# Fitting an antibody to the copper chaperone CopZ

The antibody in this study covers a patch of the bacterial copper chaperone CopZ made of two helices, a strand and neighbouring loops. The surface mixes charged side chains with exposed backbone and small hydrophobic spots.

Target sequence: MSESKVLKAILRVEGMSCSHCASAVEKALRKIEGVVGVRVDLTENKAEVEYLGRDIKDIIDSFNRGSHYRVSLFNNGKEGQSFL

Starting antibody variable domains: VH: QVQLQQSDAELVKPGASVKISCKASGYTDPYVYMHWVKQKPEQGLEWIGYIILQVGFTKYNEKFKGKATLTADKSSSTAYMQLNSLTSEDSAVYFCKMSYYDYWGQGTTLTVSS VL: DIVMTQSQKFMSTSLGNRVSVTCKASQNIGKDLAWFQQKPGQSPKTLIYSASERASGVPDRFTGSGSGTDFTLTINNVQSEDLAEYFCQQNLLLPYTFGGGTKLEIK

In silico complex, binder last:
């Protein structure tokens, strides 16, 4: 599969305070259609999300509806719309 | 106008494998999420997984990992589902479904007969 | 996994009546719910997406309502061709899951 065509976004994660929480955030993000990779940084309260074929804002909205945690774009912009 | 055409019904023996196809046409989306759904009488509908047709990325319901393998041929716009080590529990109608709107395949009936 | 429950497996009604099919999610799914109609011997057909949005070509006598955990499909002025099974599905989180279905009988 071509990971060079994968889009990336960095999300700020609220409510993440321990390694168990980081694992829960990762698992929740991976349950969203279009998410192909997740890397959570507990010390920075961030998640790097790799995705395809969806607007990152739709992924964020799905996560926030389905989780006790909240995420938002860390760097405001449509970085996922840059071509790979 | 989007259409999904599935391969014909299959009658197979236990222990065999089968490969069901779903050919998509009429779409313009740069990425197509093709979902697969199992329907048994009296047991309802179960989501198997999806494949992104253009890149081959897959996600599986844990229940079907090892049973189902999803693949795609971008050049023919065709998704495939291979079912392995067939038992009578795999006898069902299998649908492909494109994300959003009214695009379901017609269904492929699989009968596993001993 | 998110469990979708349709508590009524069978419903019976008469032509012209109003019926309501209910669906309950085991957690808040916002409006990420679809309703499908499956007539005997046919593939499912999407009636409602996003809890309340009718799919193209669906008569306006079909309405969806609810959000969060409790959802309703209402069929006004029931017609003979509405003989079918109705399923809800959540599409918020993988694995996507379906309700057990409600079979509508028309007498």
């Amino acid at each position: 599969m071509s990971e060079s065509k994968v889009l990336k976004a960095i999300l700020r994660v609220e409510g993440m305070s321990c390694s168990h929480c980081a694992s829960a955030v990762e698992k929740a993000l991976r349950k969203i259609e279009g998410v192909v990779g997740v890397r959570v940084d507990l010390t920075e309260n961030k998640a790097e999300v790799e995705y395809l074929g969806r607007d990152i804002k739709d992924i964020i909205d799905s996560f926030n509806r389905g989780s006790h945690y909240r995420v938002s774009l860390f760097n405001n912009g449509k970085e996922g719309q840059s071509f790979l | 106008q989007v259409q999904l055409q599935q391969s014909d019904a299959e009658l197979v023996k236990p222990g065999a494998s089968v490969k069901i196809s779903c050919k998509a046409s009429g779409y313009t989306d740069p990425y197509v999420y093709m979902h697969w759904v199992k329907q048994k009488p009296e047991q309802g509908l179960e989501w198997i997984g999806y494949i992104i047709l253009q890149v081959g990325f897959t996600k599986y319901n844990e229940k079907f990992k090892g049973k189902a393998t999803l693949t795609a041929d971008k050049s023919s716009s065709t998704a495939y589902m291979q079912l392995n080590s067939l038992t009578s529990e795999d006898s069902a109608v299998y649908f492909c479904k494109m994300s959003y709107y009214d695009y379901w395949g017609q269904g492929t009936t699989l009968t596993v007969s001993s | 996994d998110i469990v979708m429950t349709q508590s009524q497996k069978f419903m019976s009604t008469s032509l012209g009546n109003r019926v309501s099919v209910t669906c309950k999610a085991s957690q808040n799914i916002g409006k990420d719910l679809a309703w499908f109609q499956q007539k005997p011997g046919q593939s499912p057909k999407t009636l409602i997406y996003s809890a309340s949005e009718r799919a193209s070509g669906v008569p306006d006598r079909f309405t969806g309502s609810g959000s969060g955990t409790d959802f309703t499909l209402t069929i006004n002025n029931v017609q003979s061709e509405d003989l079918a099974e109705y399923f809800c599905q959540q599409n918020l989180l993988l694995p996507y899951t379906f309700g057990g279905g409600t079979k509508l009988e028309i007498k």

All complexes here are computer models, and every binding outcome is a prediction drawn from them, not a measurement.

Antibody residues are marked HC (heavy chain) or LC (light chain) and numbered sequentially along each chain, without an antibody numbering scheme. Unmarked residues belong to CopZ. Each step alters the incumbent, the best design so far.

At the start, HC His35, HC Ser99 and LC Tyr96 hydrogen-bond to Glu33 in a target loop. The heavy chain also covers Gly34, Val36 and Leu52, while the light chain reaches the helical residues Lys31, Ser62, Arg65 and Gly66.

## Step 1: HC Gln54 to Glu

HC Gln54, in CDR-H2, has no steady contact with CopZ. Changing it to Glu yields a binder predicted to grip the target more firmly, and this becomes the incumbent.

The glutamate makes no lasting contact either, but neighbouring HC Val55 now packs against Leu52. The benefit may be indirect, through a change in how the loop sits.

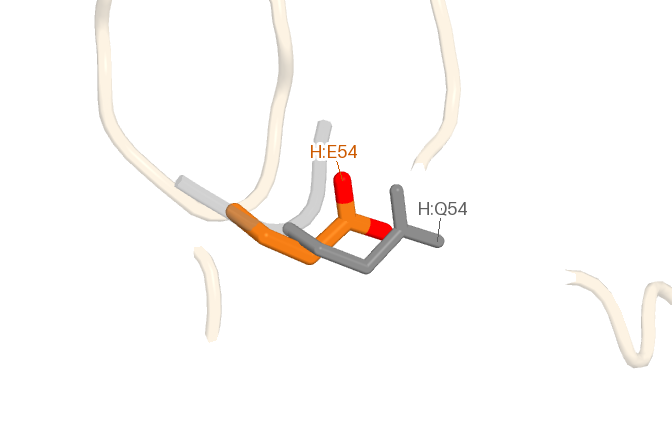
HC Gln54 to Glu, with no target residue near enough to draw; close-ups show old side chains in gray, new ones in orange and target residues in blue. Each close-up shows one of several predicted models, with close polar atoms joined by dashes; the discussion ignores those that don't recur across predictions.

## Step 2: LC Leu92 to Asp

LC Leu92, in CDR-L3, rests against Ser62, Arg65 and Gly66. With Asp here, the binder is expected to bind much less readily, so the incumbent stays.

The model finds no convincing placement for the antibody. An acid near Arg65 looks attractive, but LC Asp32 already pairs with that arginine. The substitution may sacrifice packing while crowding two negative charges together.

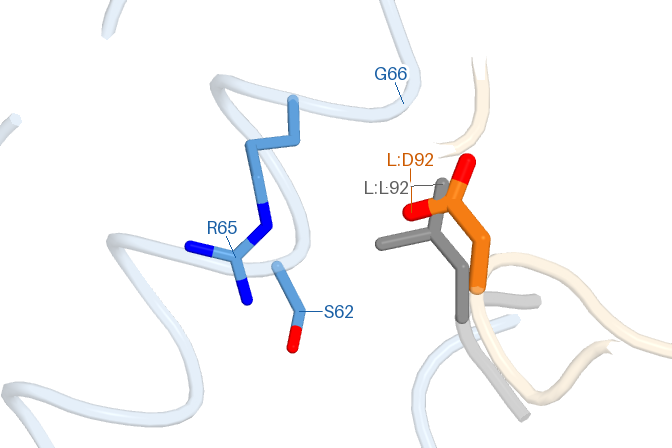
LC Leu92 to Asp, overlaid on the earlier pose with Ser62, Arg65 and Gly66.

## Step 3: HC Phe57 to Leu, HC Lys59 to Ile, LC Leu94 to Gly and LC Tyr96 to Ser

HC Phe57 packs against Val36, and HC Lys59 hydrogen-bonds to the Arg30 backbone. LC Leu94 lies against Lys31 and shares a backbone hydrogen bond with it, while LC Tyr96 holds Glu33. Versus the incumbent, the fourfold variant is predicted to be by far the weaker binder, and it is dropped.

No reliable binding geometry emerges. Shrinking several side chains and removing hydrogen-bonding groups probably strips away too much, though no single substitution can be blamed.

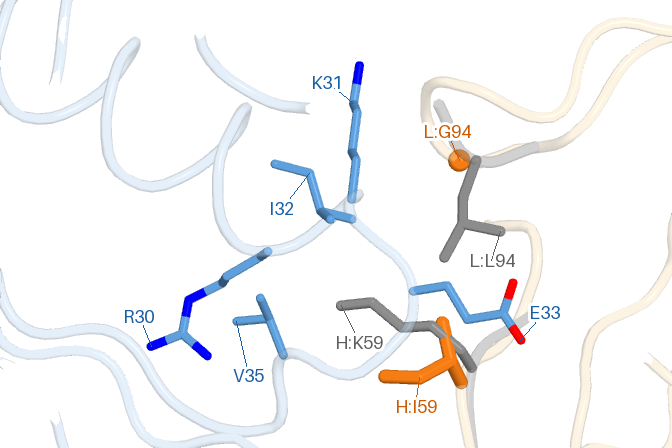
LC Leu94 to Gly and HC Lys59 to Ile, with target residues Arg30 to Glu33 and Val35.

## Step 4: LC Asp32 to Leu

LC Asp32, in CDR-L1, forms a salt bridge with Arg65. Leucine here yields a binder modelled to grip less firmly than the incumbent, which stands.

The leucine only grazes Ser62 and Arg65, and HC Val55 loses its contact with Leu52. Arg65 is left without an acidic partner, a likely cause of the decline.

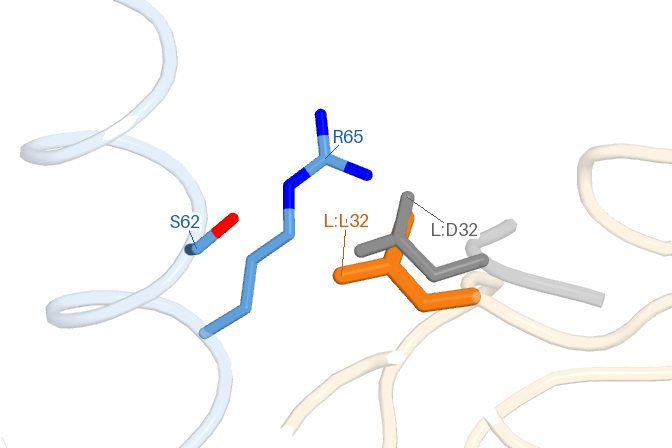
LC Asp32 to Leu, beside Ser62 and Arg65.

## Step 5: HC Ile52 to Pro

HC Ile52, in CDR-H2, packs against the target's Leu52. Carrying proline instead, the antibody is predicted to bind less readily, and the change is discarded.

Proline still meets Leu52, as HC Phe57 now does too. HC Lys59 and HC Tyr100 gain hydrogen bonds to the backbones of Val35 and Gly53. These added contacts do not explain the loss; proline may strain the loop.

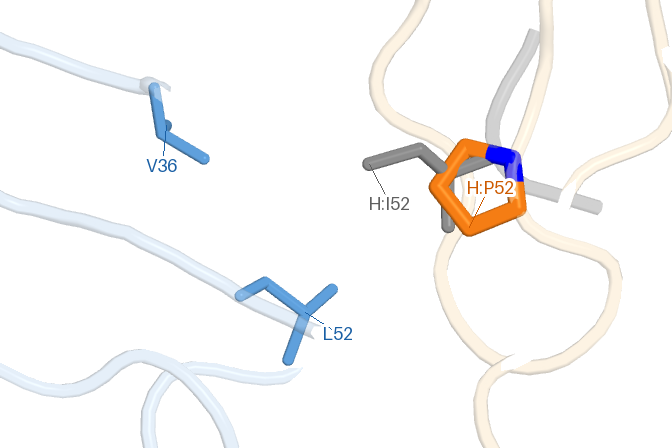
HC Ile52 to Pro, with the target's Val36 and Leu52.

## Step 6: LC Leu94 to Tyr

LC Leu94, in CDR-L3, holds Lys31 through both side-chain packing and a backbone hydrogen bond. The Tyr variant is computed to be a much weaker binder than the incumbent and is set aside.

It cannot be placed on CopZ with confidence. A backbone-to-backbone bond requires close approach, which a bulky ring may obstruct.

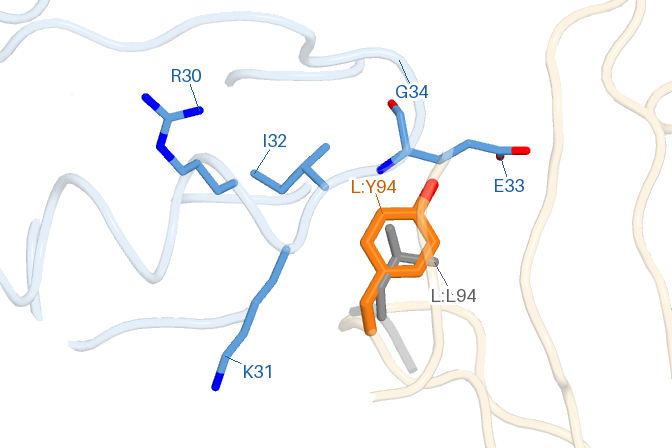
LC Leu94 to Tyr, overlaid on the earlier pose with Arg30 to Gly34.

## Step 7: LC Tyr96 to Asn

LC Tyr96, in CDR-L3, both packs against Glu33 and hydrogen-bonds to it. Asparagine yields a binder expected to grip less firmly, leaving the incumbent in place.

LC Asn96 keeps no consistent contact with CopZ. Its amide can donate a hydrogen bond, but it apparently lacks the tyrosine's reach and broad packing surface.

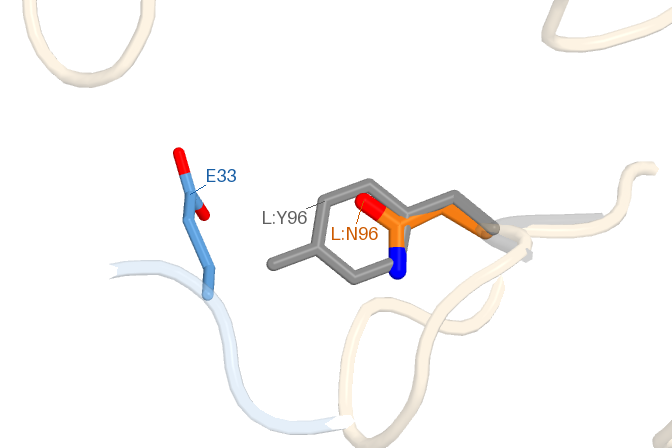
LC Tyr96 to Asn, near Glu33.

## Step 8: HC Phe57 to Tyr

HC Phe57, in CDR-H2, lies against Val36 on the target's strand. With Tyr in its place, the binder is predicted to bind less readily, so the phenylalanine stays.

The ring still packs against Val36, so the contacts offer no clear explanation. The added hydroxyl may lose surrounding water without finding a partner.

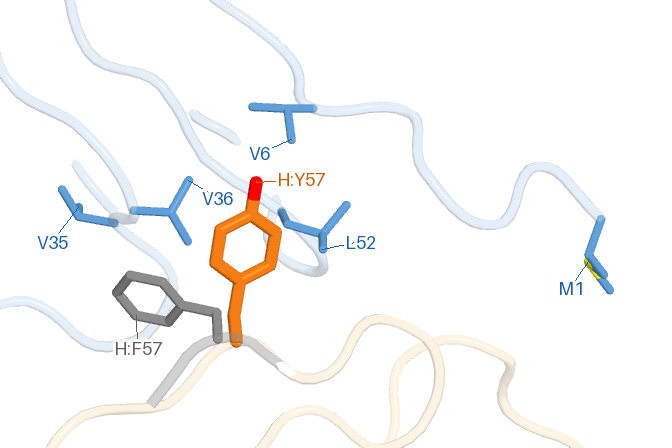
HC Phe57 to Tyr, with target residues including Val35, Val36 and Leu52.

## Step 9: LC Leu93 to Ile

LC Leu93, in CDR-L3, packs against Lys31 and Gly66. Versus the incumbent, the Ile variant is probably the weaker binder in the model, and it is not kept.

Isoleucine merely brushes Lys31 and Ile32, although HC Tyr100 gains a hydrogen bond to the Gly53 backbone. Isoleucine branches closer to the main chain than leucine, and that shape seems to fit less well.

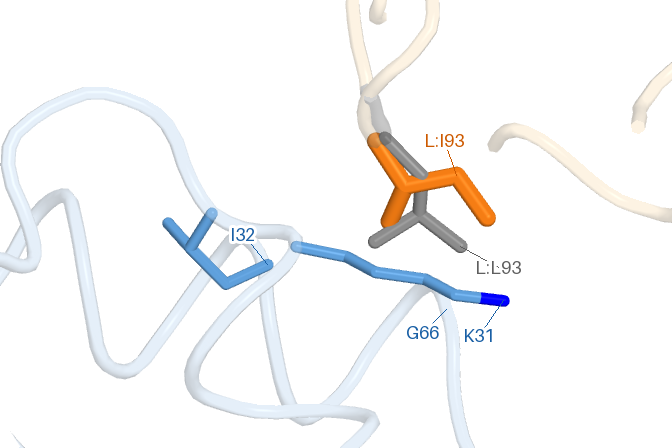
LC Leu93 to Ile, with Lys31, Ile32 and Gly66.

## Step 10: HC Tyr33 to Phe

HC Tyr33, in CDR-H1, covers Glu33 and Gly34 and hydrogen-bonds to the Leu52 backbone. Phenylalanine yields a binder predicted to grip far more firmly, making it the new incumbent.

The hydrogen bond disappears, but the ring keeps its packing and adds Gly53. Elsewhere, LC Leu92 loses touch with Gly66. Without its hydroxyl, the ring may settle better against the flat surface these glycines offer. A buried hydrogen bond does not always repay the cost of shedding water.

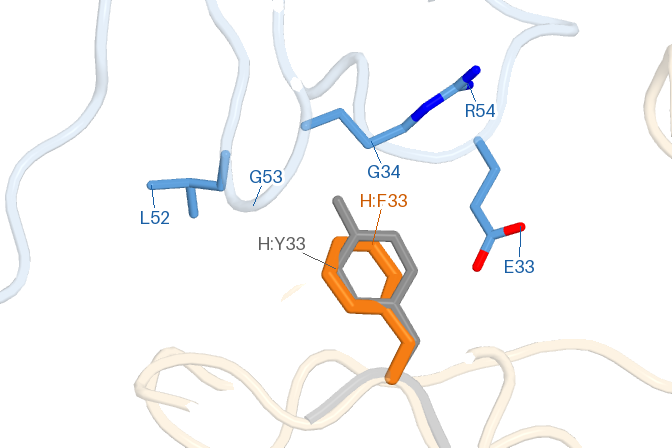
HC Tyr33 to Phe, with target residues including Glu33, Gly34, Leu52 and Gly53.

## Step 11: LC Asp32 to Leu, with HC Phe33 present

In the current incumbent, LC Asp32 still forms its salt bridge with Arg65. Given leucine here, the binder is expected to bind less readily, and the aspartate is retained.

The leucine makes only a glancing contact with Ser62. As in step 4, the likely cost is a charge pair that nothing replaces.

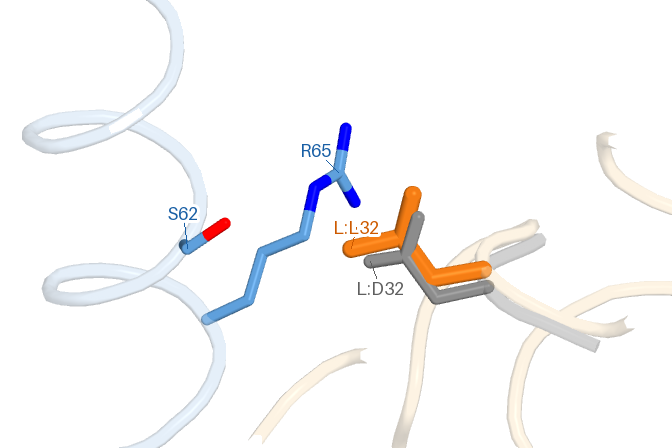
LC Asp32 to Leu, shown with Ser62 and Arg65.

## Step 12: HC Pro30 to Lys, HC Tyr100 to Ser, LC Asp32 to Leu and LC Leu92 to Asp

HC Pro30 in CDR-H1 and HC Tyr100 in CDR-H3 have no steady target contacts. LC Asp32 pairs with Arg65, and LC Leu92 packs against Ser62 and Arg65. Versus the incumbent, the combined variant is predicted to be the stronger binder, and all four substitutions carry forward.

LC Asp92 now forms the salt bridge with Arg65 and also hydrogen-bonds to Ser62. LC Asn28 comes to rest on Arg65, and LC Leu93 trades its Gly66 contact for Ser62. LC Leu32 and HC Lys30 touch CopZ only faintly, and HC Ser100 makes no steady contact.

Each light-chain substitution lowered predicted binding alone. Together they move the acid to a new position, plausibly giving Arg65 one well-placed partner instead of two or none. The heavy-chain substitutions came along too, so the credit cannot be divided.

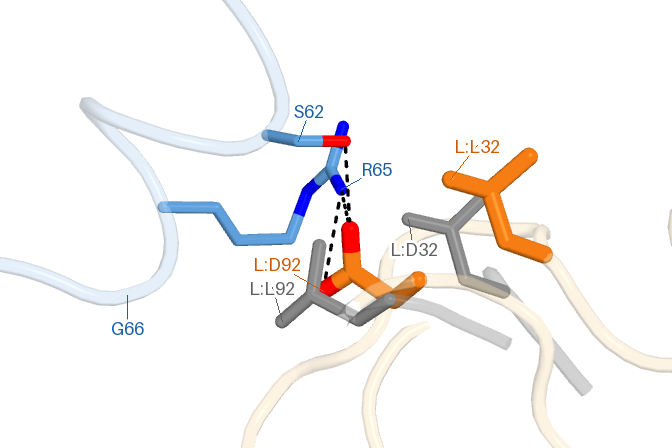
LC Leu92 to Asp and LC Asp32 to Leu, with Ser62, Arg65 and Gly66.

## Step 13: LC Gly30 to Arg

LC Gly30, in CDR-L1, just skims Arg65. Arginine here yields a binder computed to grip far less firmly than the incumbent, and it is rejected.

The new side chain packs against Asp61 and Arg65 and forms a salt bridge with Asp61, but it also brings positive charge close to Arg65. Repulsion may contribute, as may adding bulk where glycine left room.

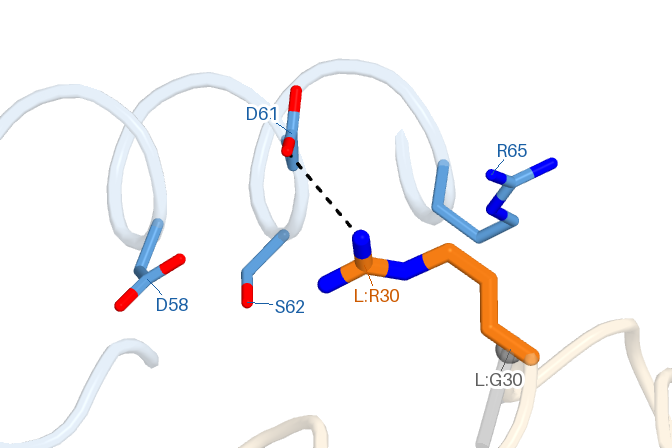
LC Gly30 to Arg, with Asp58, Asp61, Ser62 and Arg65.

## Step 14: LC Gly30 to His

The same LC Gly30, lightly touching Arg65, now becomes histidine. The antibody is predicted to bind much less readily, so the incumbent holds.

Histidine packs against Arg65 and hydrogen-bonds to its backbone. However, LC Asn28 loses its contact with Arg65, and LC Asp92 and LC Leu93 lose theirs with Ser62. Since a mostly neutral residue also fares badly, the shared problem is probably size or the loss of glycine's backbone freedom.

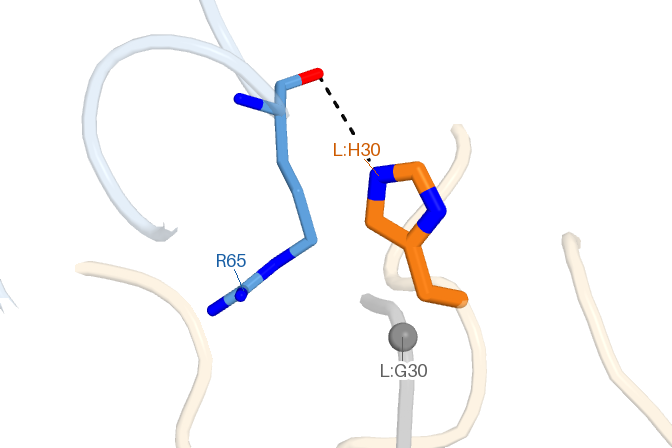
LC Gly30 to His, next to Arg65.

## Step 15: LC Tyr96 to Arg

LC Tyr96 still supplies packing and a hydrogen bond to Glu33. Versus the incumbent, the Arg variant is expected to be the weaker binder, and the tyrosine remains.

Arginine forms a salt bridge with Glu33, and LC Leu94 gains packing there. Taken with step 7, this suggests that the ring's fit matters and that complementary charge cannot replace it.

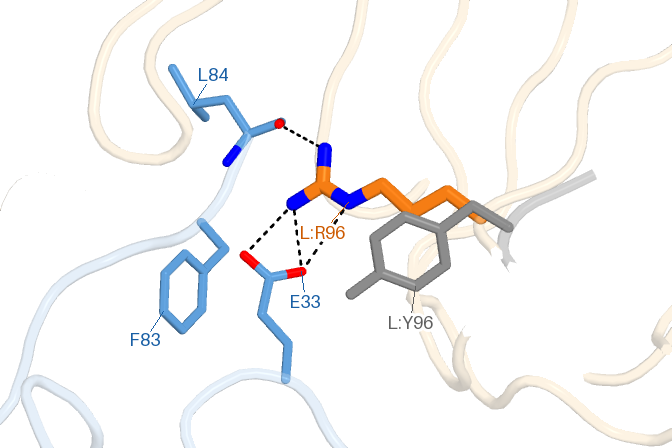
LC Tyr96 to Arg, with Glu33, Phe83 and Leu84.

## Step 16: HC Tyr31 to Arg

In the incumbent, HC Tyr31 of CDR-H1 packs against Ser4 and Leu52 and hydrogen-bonds to the Lys5 backbone. Arginine yields a binder predicted to grip about as firmly, so the incumbent is kept.

The arginine only brushes Ser4 and Gly53, while HC Glu54 gains packing against Ser4. That may offset the loss, or the tyrosine's contacts may simply contribute little.

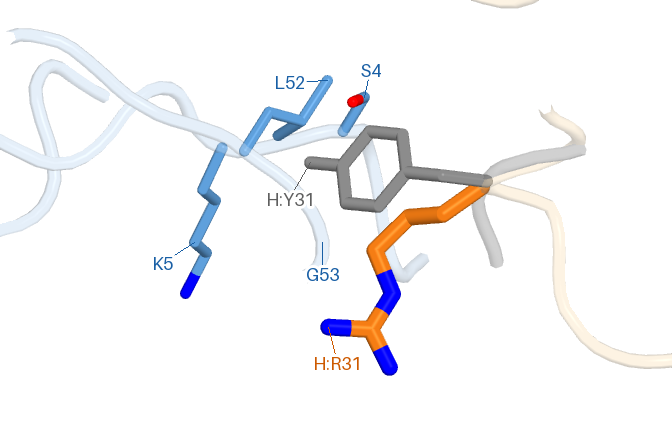
HC Tyr31 to Arg, with Ser4, Lys5, Leu52 and Gly53.

## Step 17: HC Tyr50 to Val, HC Val55 to Ile, LC Asn28 to Thr and LC Tyr96 to Ser

HC Tyr50 and LC Tyr96 both pack against Glu33, hydrogen-bonding to the Gly34 backbone and to Glu33 respectively. HC Val55 touches Ser4 and Leu52, and LC Asn28 rests on Arg65. With all four replaced, the binder is modelled to bind far less readily, and the set is discarded.

HC Val50 hardly reaches Glu33, LC Ser96 has no stable contact, and HC Ile55 makes only faint ones. LC Thr28 stays on Arg65, and HC Lys59 gains hydrogen bonds to the Ile32 and Val35 backbones. Losing both rings around Glu33 is a plausible cause, though this step does not isolate it.

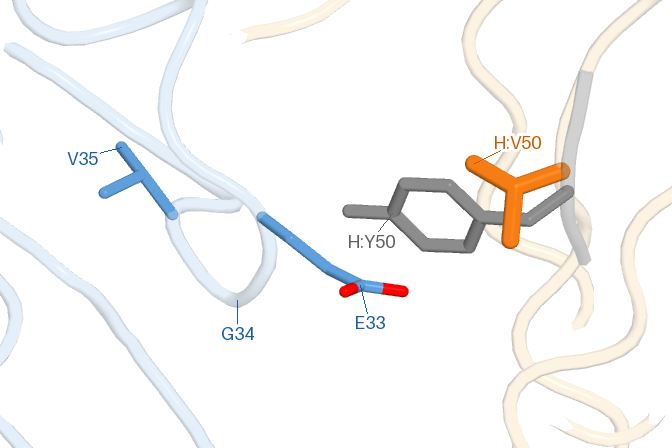
HC Tyr50 to Val, with Glu33, Gly34 and Val35.

## The resulting design

The best design overall comes from step 12. It carries HC Pro30 to Lys, HC Tyr33 to Phe, HC Gln54 to Glu, HC Tyr100 to Ser, LC Asp32 to Leu and LC Leu92 to Asp.

Final sequences: VH: QVQLQQSDAELVKPGASVKISCKASGYTDKYVFMHWVKQKPEQGLEWIGYIILEVGFTKYNEKFKGKATLTADKSSSTAYMQLNSLTSEDSAVYFCKMSSYDYWGQGTTLTVSS VL: DIVMTQSQKFMSTSLGNRVSVTCKASQNIGKLLAWFQQKPGQSPKTLIYSASERASGVPDRFTGSGSGTDFTLTINNVQSEDLAEYFCQQNDLLPYTFGGGTKLEIK

It is predicted to bind far better than the starting antibody. Its confidently modelled interface also includes a salt bridge from framework residue HC Lys74 to Glu3.

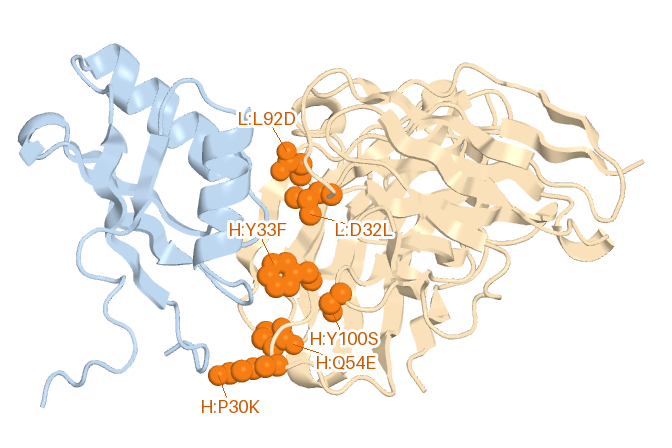
The whole final complex, with CopZ in pale blue, the antibody in pale orange and side chains that differ from the start as orange spheres.

## What CopZ wants from a binder

Around Glu33 and Gly34, the predictions favor aromatic packing supported by hydrogen bonds. HC Tyr50 and LC Tyr96 supply both, with HC His35 and HC Ser99 as further polar partners. At HC 33 and HC 57, phenylalanine is preferred to tyrosine.

Near Leu52 and Lys31, the models favor keeping the aliphatic shapes of HC Ile52, LC Leu93 and LC Leu94. Arg65 appears to want a single acidic partner, with the best design placing it at LC 92, where it also reaches Ser62. HC 31 seems more tolerant of change.

The predictions argue against bulk at LC 30 or LC 94, against giving up the ring at LC 96, and against leaving Arg65 unpaired or crowding it with two acids. On this surface, they favor fit over merely adding hydrogen bonds or salt bridges.